Mutating a minibinder against a Candidatus Uhrbacteria helical bundle

The target was a four helix bundle protein from Candidatus Uhrbacteria, or possibly one domain of it. Its site was a mostly helical surface where segments from near the two ends of the chain met. The binder had 88 residues.

Target sequence: MFVEPYKNLLVWQKANELRRMIFQLTQPLEKNHRRLASQMQAAARSVPQNIAEAYKKGQLGTLIQATKVSGGSLEELLEDLEDCQEDGIIDPEKCAAALKNGRNTKYFIDRYLVGLIKKQASGTWKSRWNPK

Starting binder: RRRRRRRRRRRRRALQEELEETLERSQDAEEAYARRHGGGDVDDDLRSQLKQLFDEAAEALVDASDGDEAAFEQAIDLFQQYIDLMER

The site included target L10, Y107, F108 and Y112, with basic residues such as R111, K118 and K119 nearby. All structures here were computed, and every verdict on binding was a prediction from a modelled interface, not a measurement. A script chose the mutations and applied them to the best design so far, which I call the parent sequence. Mutated positions always belong to the binder.

With A58S, in the binder's second helix, binding was expected to increase over the starting sequence. Alanine had rested against target V114, and serine did the same while adding a small hydroxyl group. That unchanged contact did not explain the gain. S58 was carried forward.

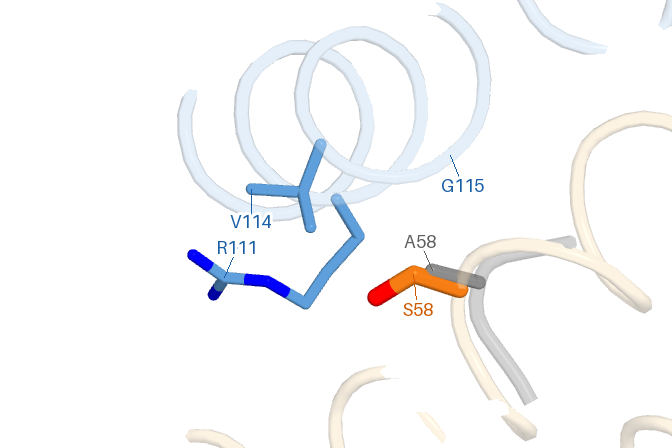
A58S beside target R111, V114 and G115, with the old side chain in gray, the new one in orange and target residues in blue. Each close-up shows one of several predicted models, with close polar atoms joined by dashes; the description keeps to bonds found in a majority of the models.

The next design combined Q27F in the first helix with S65Q in the second, and predicted affinity fell sharply. Q27 had hydrogen bonded to the backbone of target R103 and lain against Y107. The binder now docked differently, with F27 among target L10, F108, R111 and Y112, while position 65 left Y112 and only grazed N104 and Y107. This pair could not separate the two effects, and both mutations were dropped.

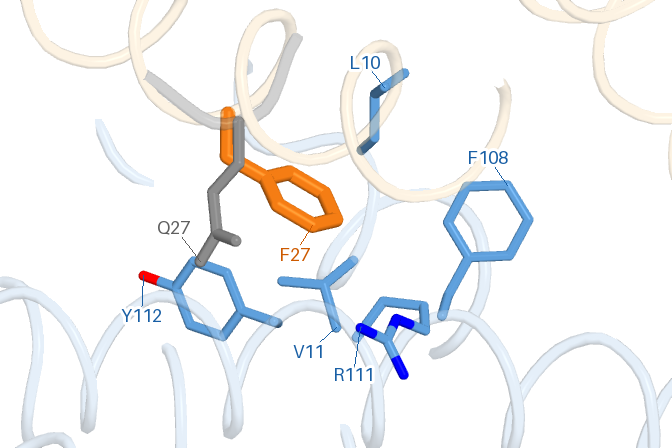
Q27F with target L10, F108, R111 and Y112, the parent binder overlaid on the variant's pose.

The model suggested that E24Q, in the first helix, enhanced recognition of the target. Glutamate had leaned on target N104, whereas glutamine only brushed N104 and K100. Removing the charge may have suited this spot, though such light contacts offered no clear reason. Q24 joined S58 in the parent sequence.

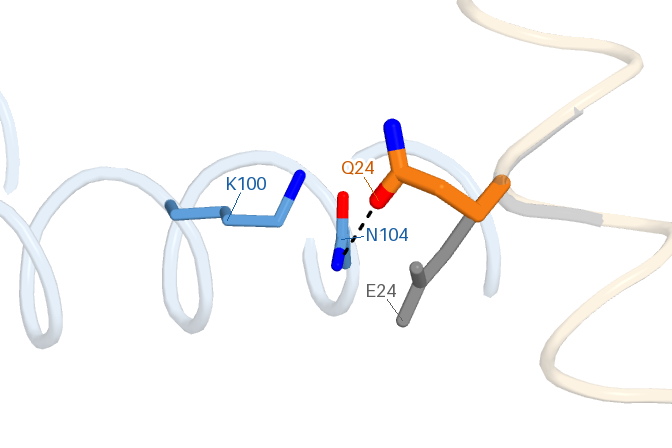
E24Q near target K100 and N104.

For Q27F alone, the takeaway was that predicted binding deteriorated badly. The pose changed again, with the ring against target L10, R111 and Y112 and away from glutamine's partners, R103 and Y107. Phenylalanine cannot replace the amide's hydrogen bond to the R103 backbone, which probably helped hold the first helix in register. Q27 stayed.

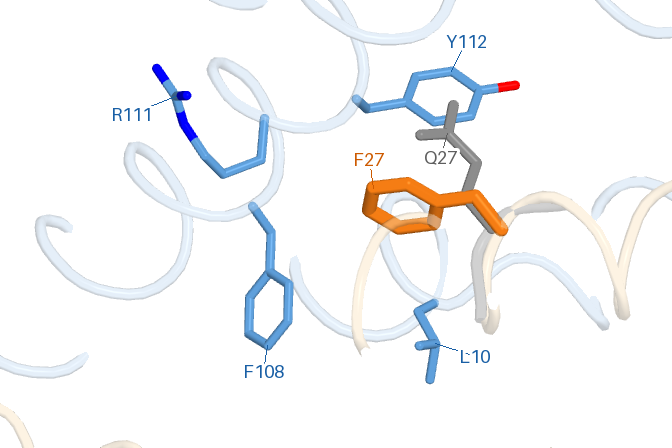
Q27F with target L10, F108, R111 and Y112, the parent binder superimposed on the variant's pose.

Together, L23I in the first helix and V62M in the second were expected to weaken the complex greatly. I23 kept leucine's partners, target Y107 and F108. M62 kept valine's, Y112, G115, L116 and K119, and also reached W125. Elsewhere, binder S58 met target R111 and S65 lost its backbone hydrogen bond with L10. Both swaps were hydrophobic, so shape may have been the problem, but neither could be singled out or was kept.

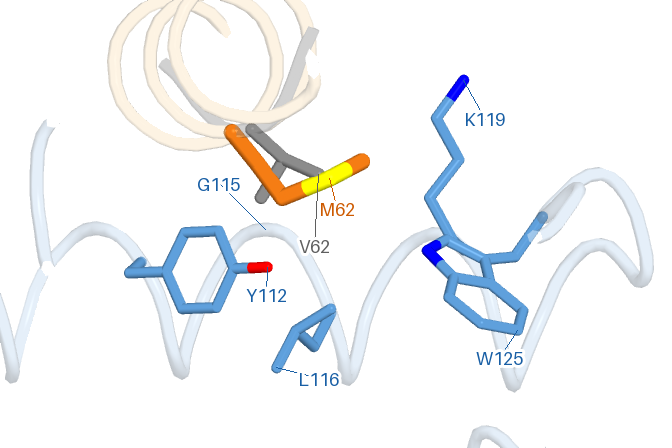
V62M among target Y112, G115, L116, K119 and W125.

With E20G, in the first helix, predicted binding stayed put. Glutamate had no persistent partner in this parent sequence, and glycine just skimmed target L10 and F108. Nearby, binder Q16 traded its contacts with target L10 and Q13 for a hydrogen bond to the N8 backbone, while binder L19 settled against L10. These exchanges may have balanced out, and E20 was retained.

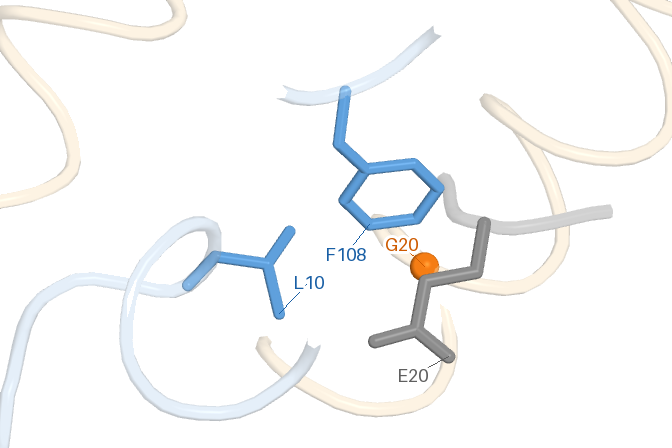
E20G near target L10 and F108.

Once F54M and D55N were made in the second helix, binding was expected to stay level with the parent sequence. Methionine kept the ring's contact with target R111 but lost V114. Asparagine still lay against target K118 but, being neutral, gave up the salt bridge. New hydrogen bonds, including binder S58 to the target R111 backbone, may have compensated. The pair was not adopted.

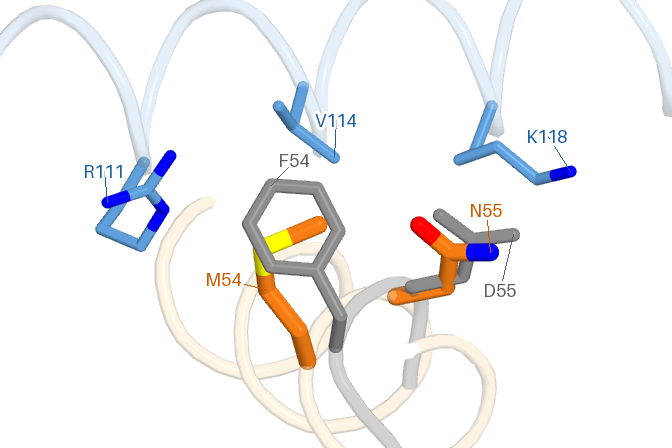
F54M and D55N facing target R111, V114 and K118.

Another design introduced L23Q, and its computed affinity fell. Glutamine touched the same target rings as leucine, Y107 and F108, but a polar amide is probably a poorer cover for an aromatic patch. Binder S65 also lost hydrogen bonds to the target L10 and V11 backbone. Leucine was kept.

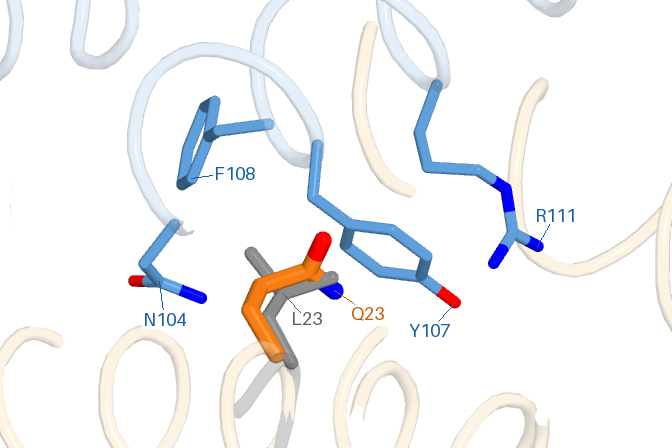
L23Q with target N104, Y107, F108 and R111.

Modelling indicated that L61I, in the second helix, hindered recognition. Leucine had fitted against target F108 and R111, whereas isoleucine met Y112 instead. Branching closer to the backbone likely put the same hydrophobic bulk in a less useful place. Binder S65 lost its hold on target L10 too, although that had also happened with F54M and D55N at no net cost. L61 remained.

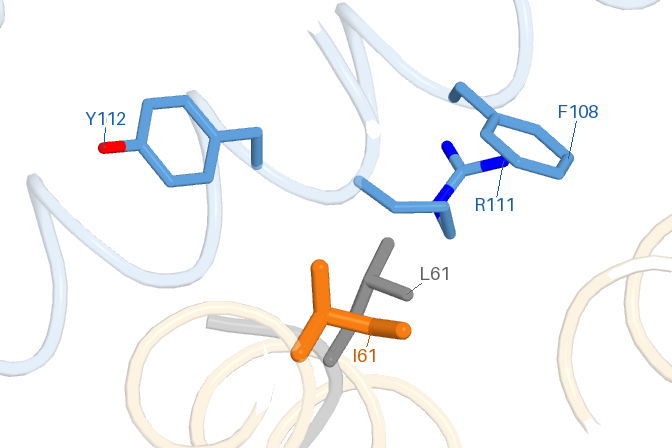
L61I beside target F108, R111 and Y112.

The result for D63Q, also in the second helix, was a severe drop in predicted binding. Aspartate had formed a salt bridge with target K119. With the longer, neutral glutamine, no reliable bound arrangement emerged, so there were no new contacts to interpret. I inferred that the charge pair helped anchor this helix, and D63 stayed.

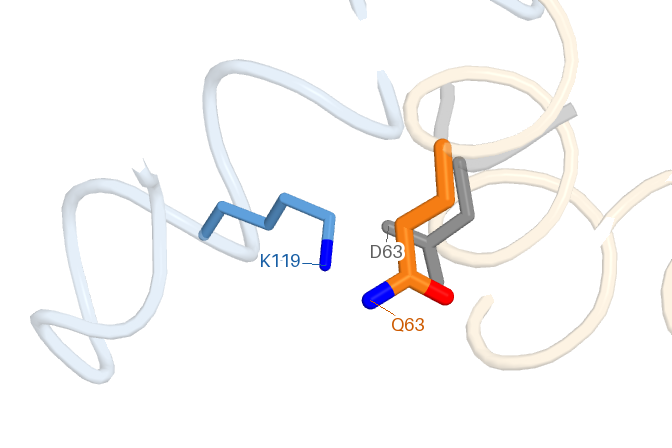
Position 63 and the D63Q mutation, shown with target K119.

L19M in the first helix, paired with V62I, was expected to leave the complex far weaker. Methionine made fuller contact with target L10 than leucine had, and isoleucine kept all of valine's neighbours. Binder E20 gained a salt bridge to target K14 but came near the like-charged E17, and binder Q16 and S65 lost hydrogen bonds. Extra bulk beside tiny target G115 might explain both this and the V62M design, but neither isolated position 62. Both mutations were discarded.

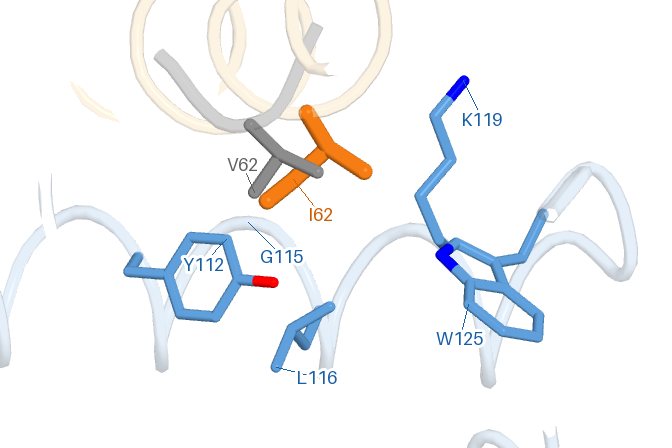
V62I among target Y112, G115, L116, K119 and W125.

With Q24E and Q27F together, predicted binding went down steeply. This design restored the original glutamate near target K100 and N104 and removed the amide that bonded to the R103 backbone. The model found no dependable docking. Each change had been unfavorable separately, so the result fitted the earlier ones, and neither was kept.

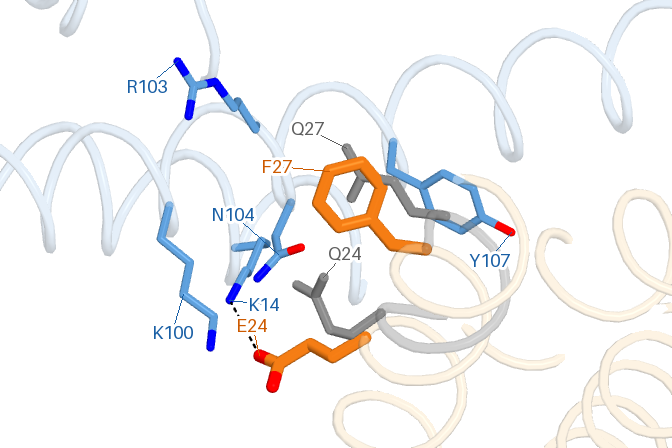
Q24E and Q27F shown with target K14, K100, R103, N104 and Y107.

After R12D, early in the first helix, binding was expected to match the parent sequence. Arginine had only grazed target N8, and aspartate found no lasting partner. Tolerance of a full charge reversal suggested that this position lay at the fringe of the interface. R12 was left in place.

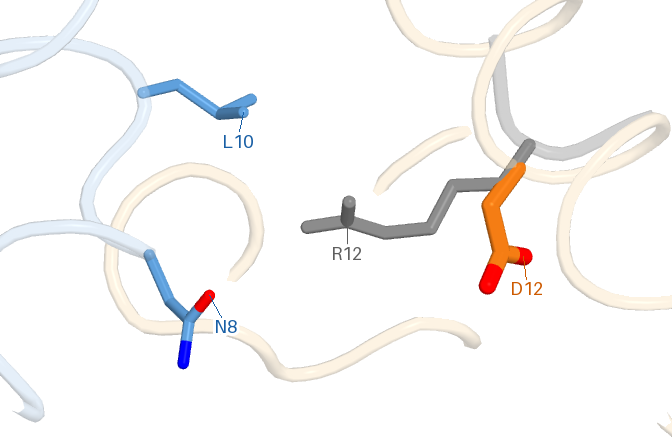
R12D near target N8 and L10.

The binder next received E30W in the first helix and D66F at the end of the second, and modelled affinity plunged. E30 had lain against target Y107, hydrogen bonded to it and formed a salt bridge with R111. Tryptophan held none of these, and binder S26 lost its own bond to Y107. F66 exchanged a hydrogen bond to target W125 for contact with L9, Y55, Y112, W125 and W129. That new packing apparently could not repay the lost polar interactions, though the blame could not be divided. The pair was rejected.

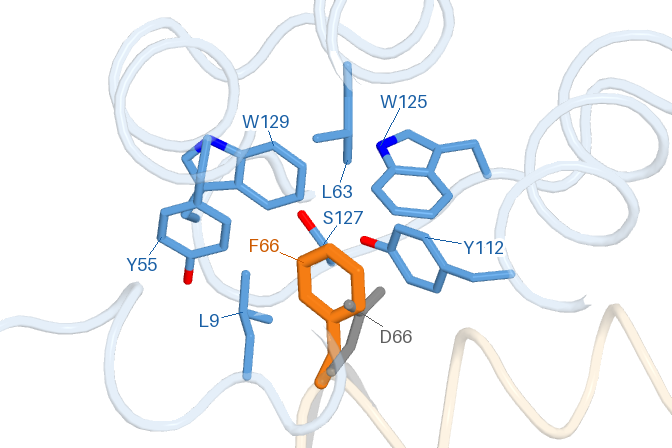
D66F among target L9, Y55, Y112, W125 and W129.

The model suggested that D63A with D66Y strongly impaired recognition. The two aspartates had supplied the salt bridge to target K119 and the hydrogen bond to W125, and the variant could not be placed with any certainty. Given D63Q, losing the charge at 63 might have been enough, leaving tyrosine's own effect unknown. Both aspartates stayed.

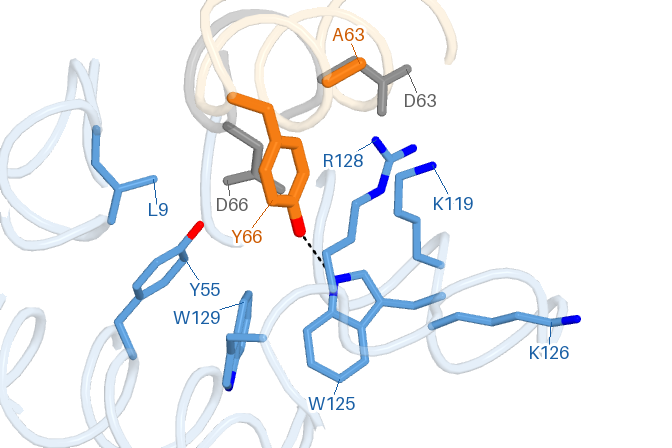
D63A and D66Y shown with target Y55, K119, W125 and R128.

For Q27F with D66G, the upshot was much poorer predicted binding. The pose shifted, F27 moved onto target R111 and Y112, and glycine offered nothing in place of the W125 hydrogen bond. Binder Q16 also lost target L10 and Q13. Since Q27F was so damaging alone, this said little about glycine, and neither mutation was carried on.

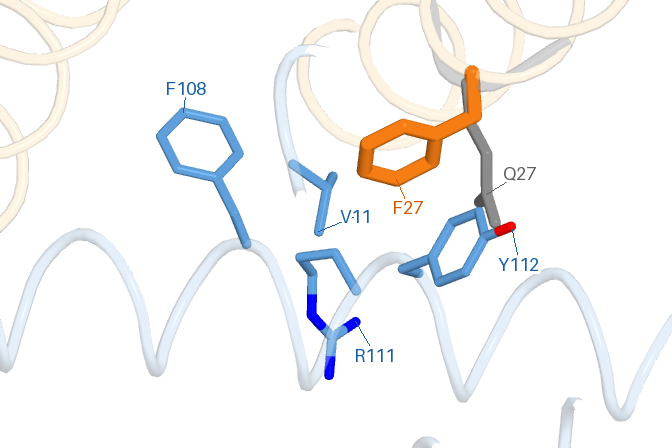
Q27F with target V11, F108, R111 and Y112, the parent binder overlaid on the variant's pose.

L61I plus D63N was expected to weaken the complex substantially. I61 again left target F108 and R111 for Y112, N63 reduced the K119 salt bridge to a hydrogen bond, and the binder shifted. The penalty exceeded that of L61I alone, which suggested that position 63 needed its charge even when its size was preserved. The parent sequence was unchanged.

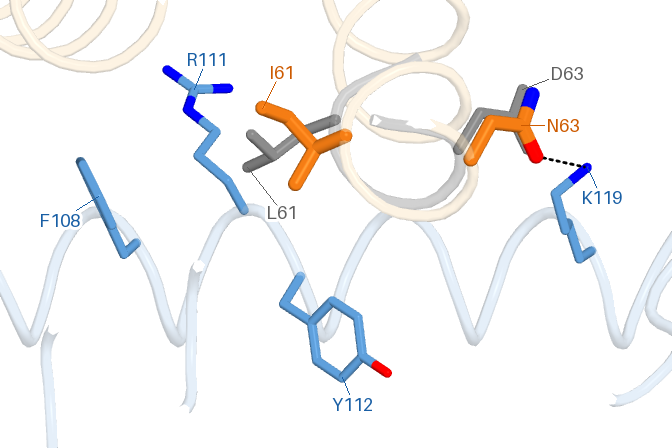
L61I and D63N with target F108, R111, Y112 and K119.

With Q24T and S65Q, predicted binding went up. Threonine hydrogen bonded to target N104, which glutamine had only brushed. Q65 kept a hydrogen bond to the target L10 backbone and contact with that leucine, but gave up serine's other links, including V11 and Y112. Binder E20 now lay against L10 and formed a salt bridge with K14, while binder F72 left L10. A better seated first helix may explain the gain, but neither mutation could claim it alone. Both entered the parent sequence.

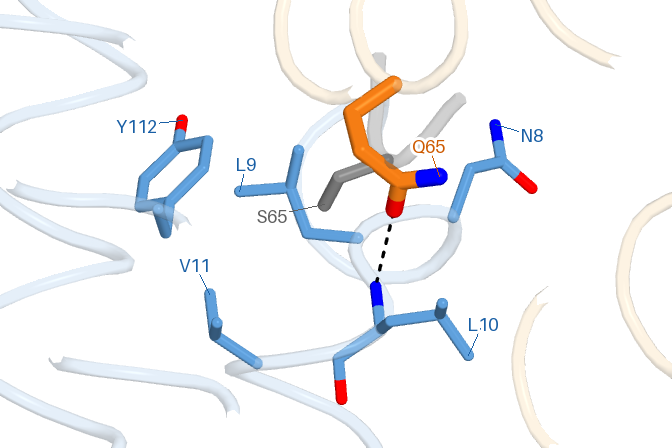
S65Q beside target N8, L9, L10, V11 and Y112.

On making D66N, binding was expected to hold steady. Aspartate had hydrogen bonded to target Y55 and W125 in this parent sequence. Asparagine kept the Y55 bond and rested against W125, while binder E59 gained a bond to target S122. The charge at 66 therefore seemed dispensable, but without a gain D66 was retained.

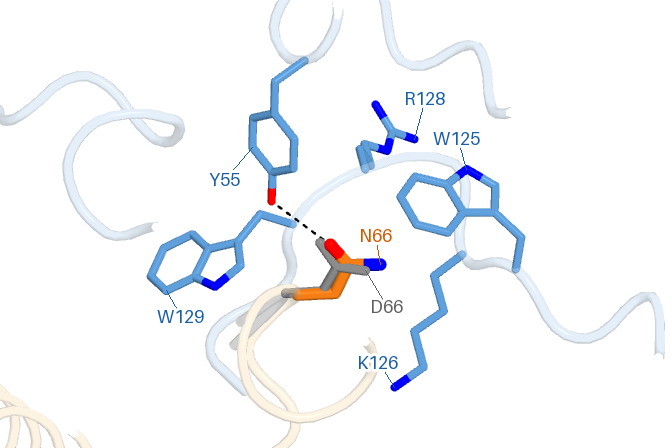
D66N with target Y55, W125 and R128.

The best design overall was the one that added Q24T and S65Q, differing from the start by E24T, A58S and S65Q. It was predicted to bind far better than the starting binder, with a confidently modelled interface.

Final binder: RRRRRRRRRRRRRALQEELEETLTRSQDAEEAYARRHGGGDVDDDLRSQLKQLFDEASEALVDAQDGDEAAFEQAIDLFQQYIDLMER

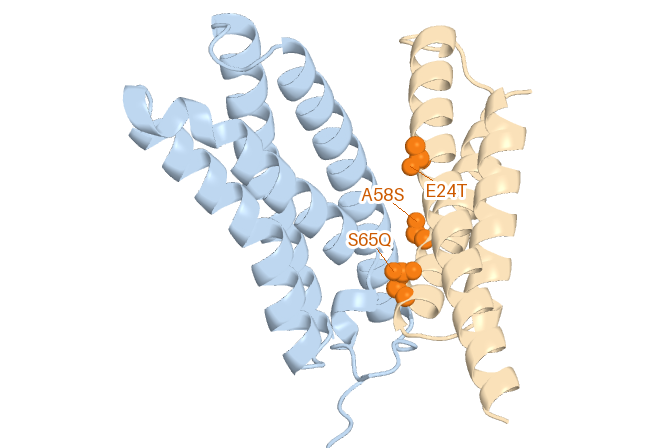
The final complex, with the target in pale blue, the binder in pale orange and side chains that differ from the start as orange spheres.

For this target, the predictions favored a hydrophobic centre held in register by polar side chains. The clearest preferences were glutamine at binder position 27, bonding to the target R103 backbone and N104, and aspartate at 63, paired with K119. Leucines at 23 and 61 suited the patch around target F108 and R111. V62 by target G115 and E30 by Y107 and R111 also looked worth keeping, although they were only changed alongside other residues.

The predictions also favored serine at 58 and a neutral polar residue at 24, best as threonine combined with Q65 against target L10. Positions 12 and 20, and the 54 and 55 pair, tolerated the changes tried, and 66 accepted either aspartate or asparagine. The things to avoid were phenylalanine at 27, a neutral residue at 63, glutamine at 23 and isoleucine at 61. No design that replaced a polar contact with an aromatic ring was predicted to bind better, even when the ring found plenty to touch.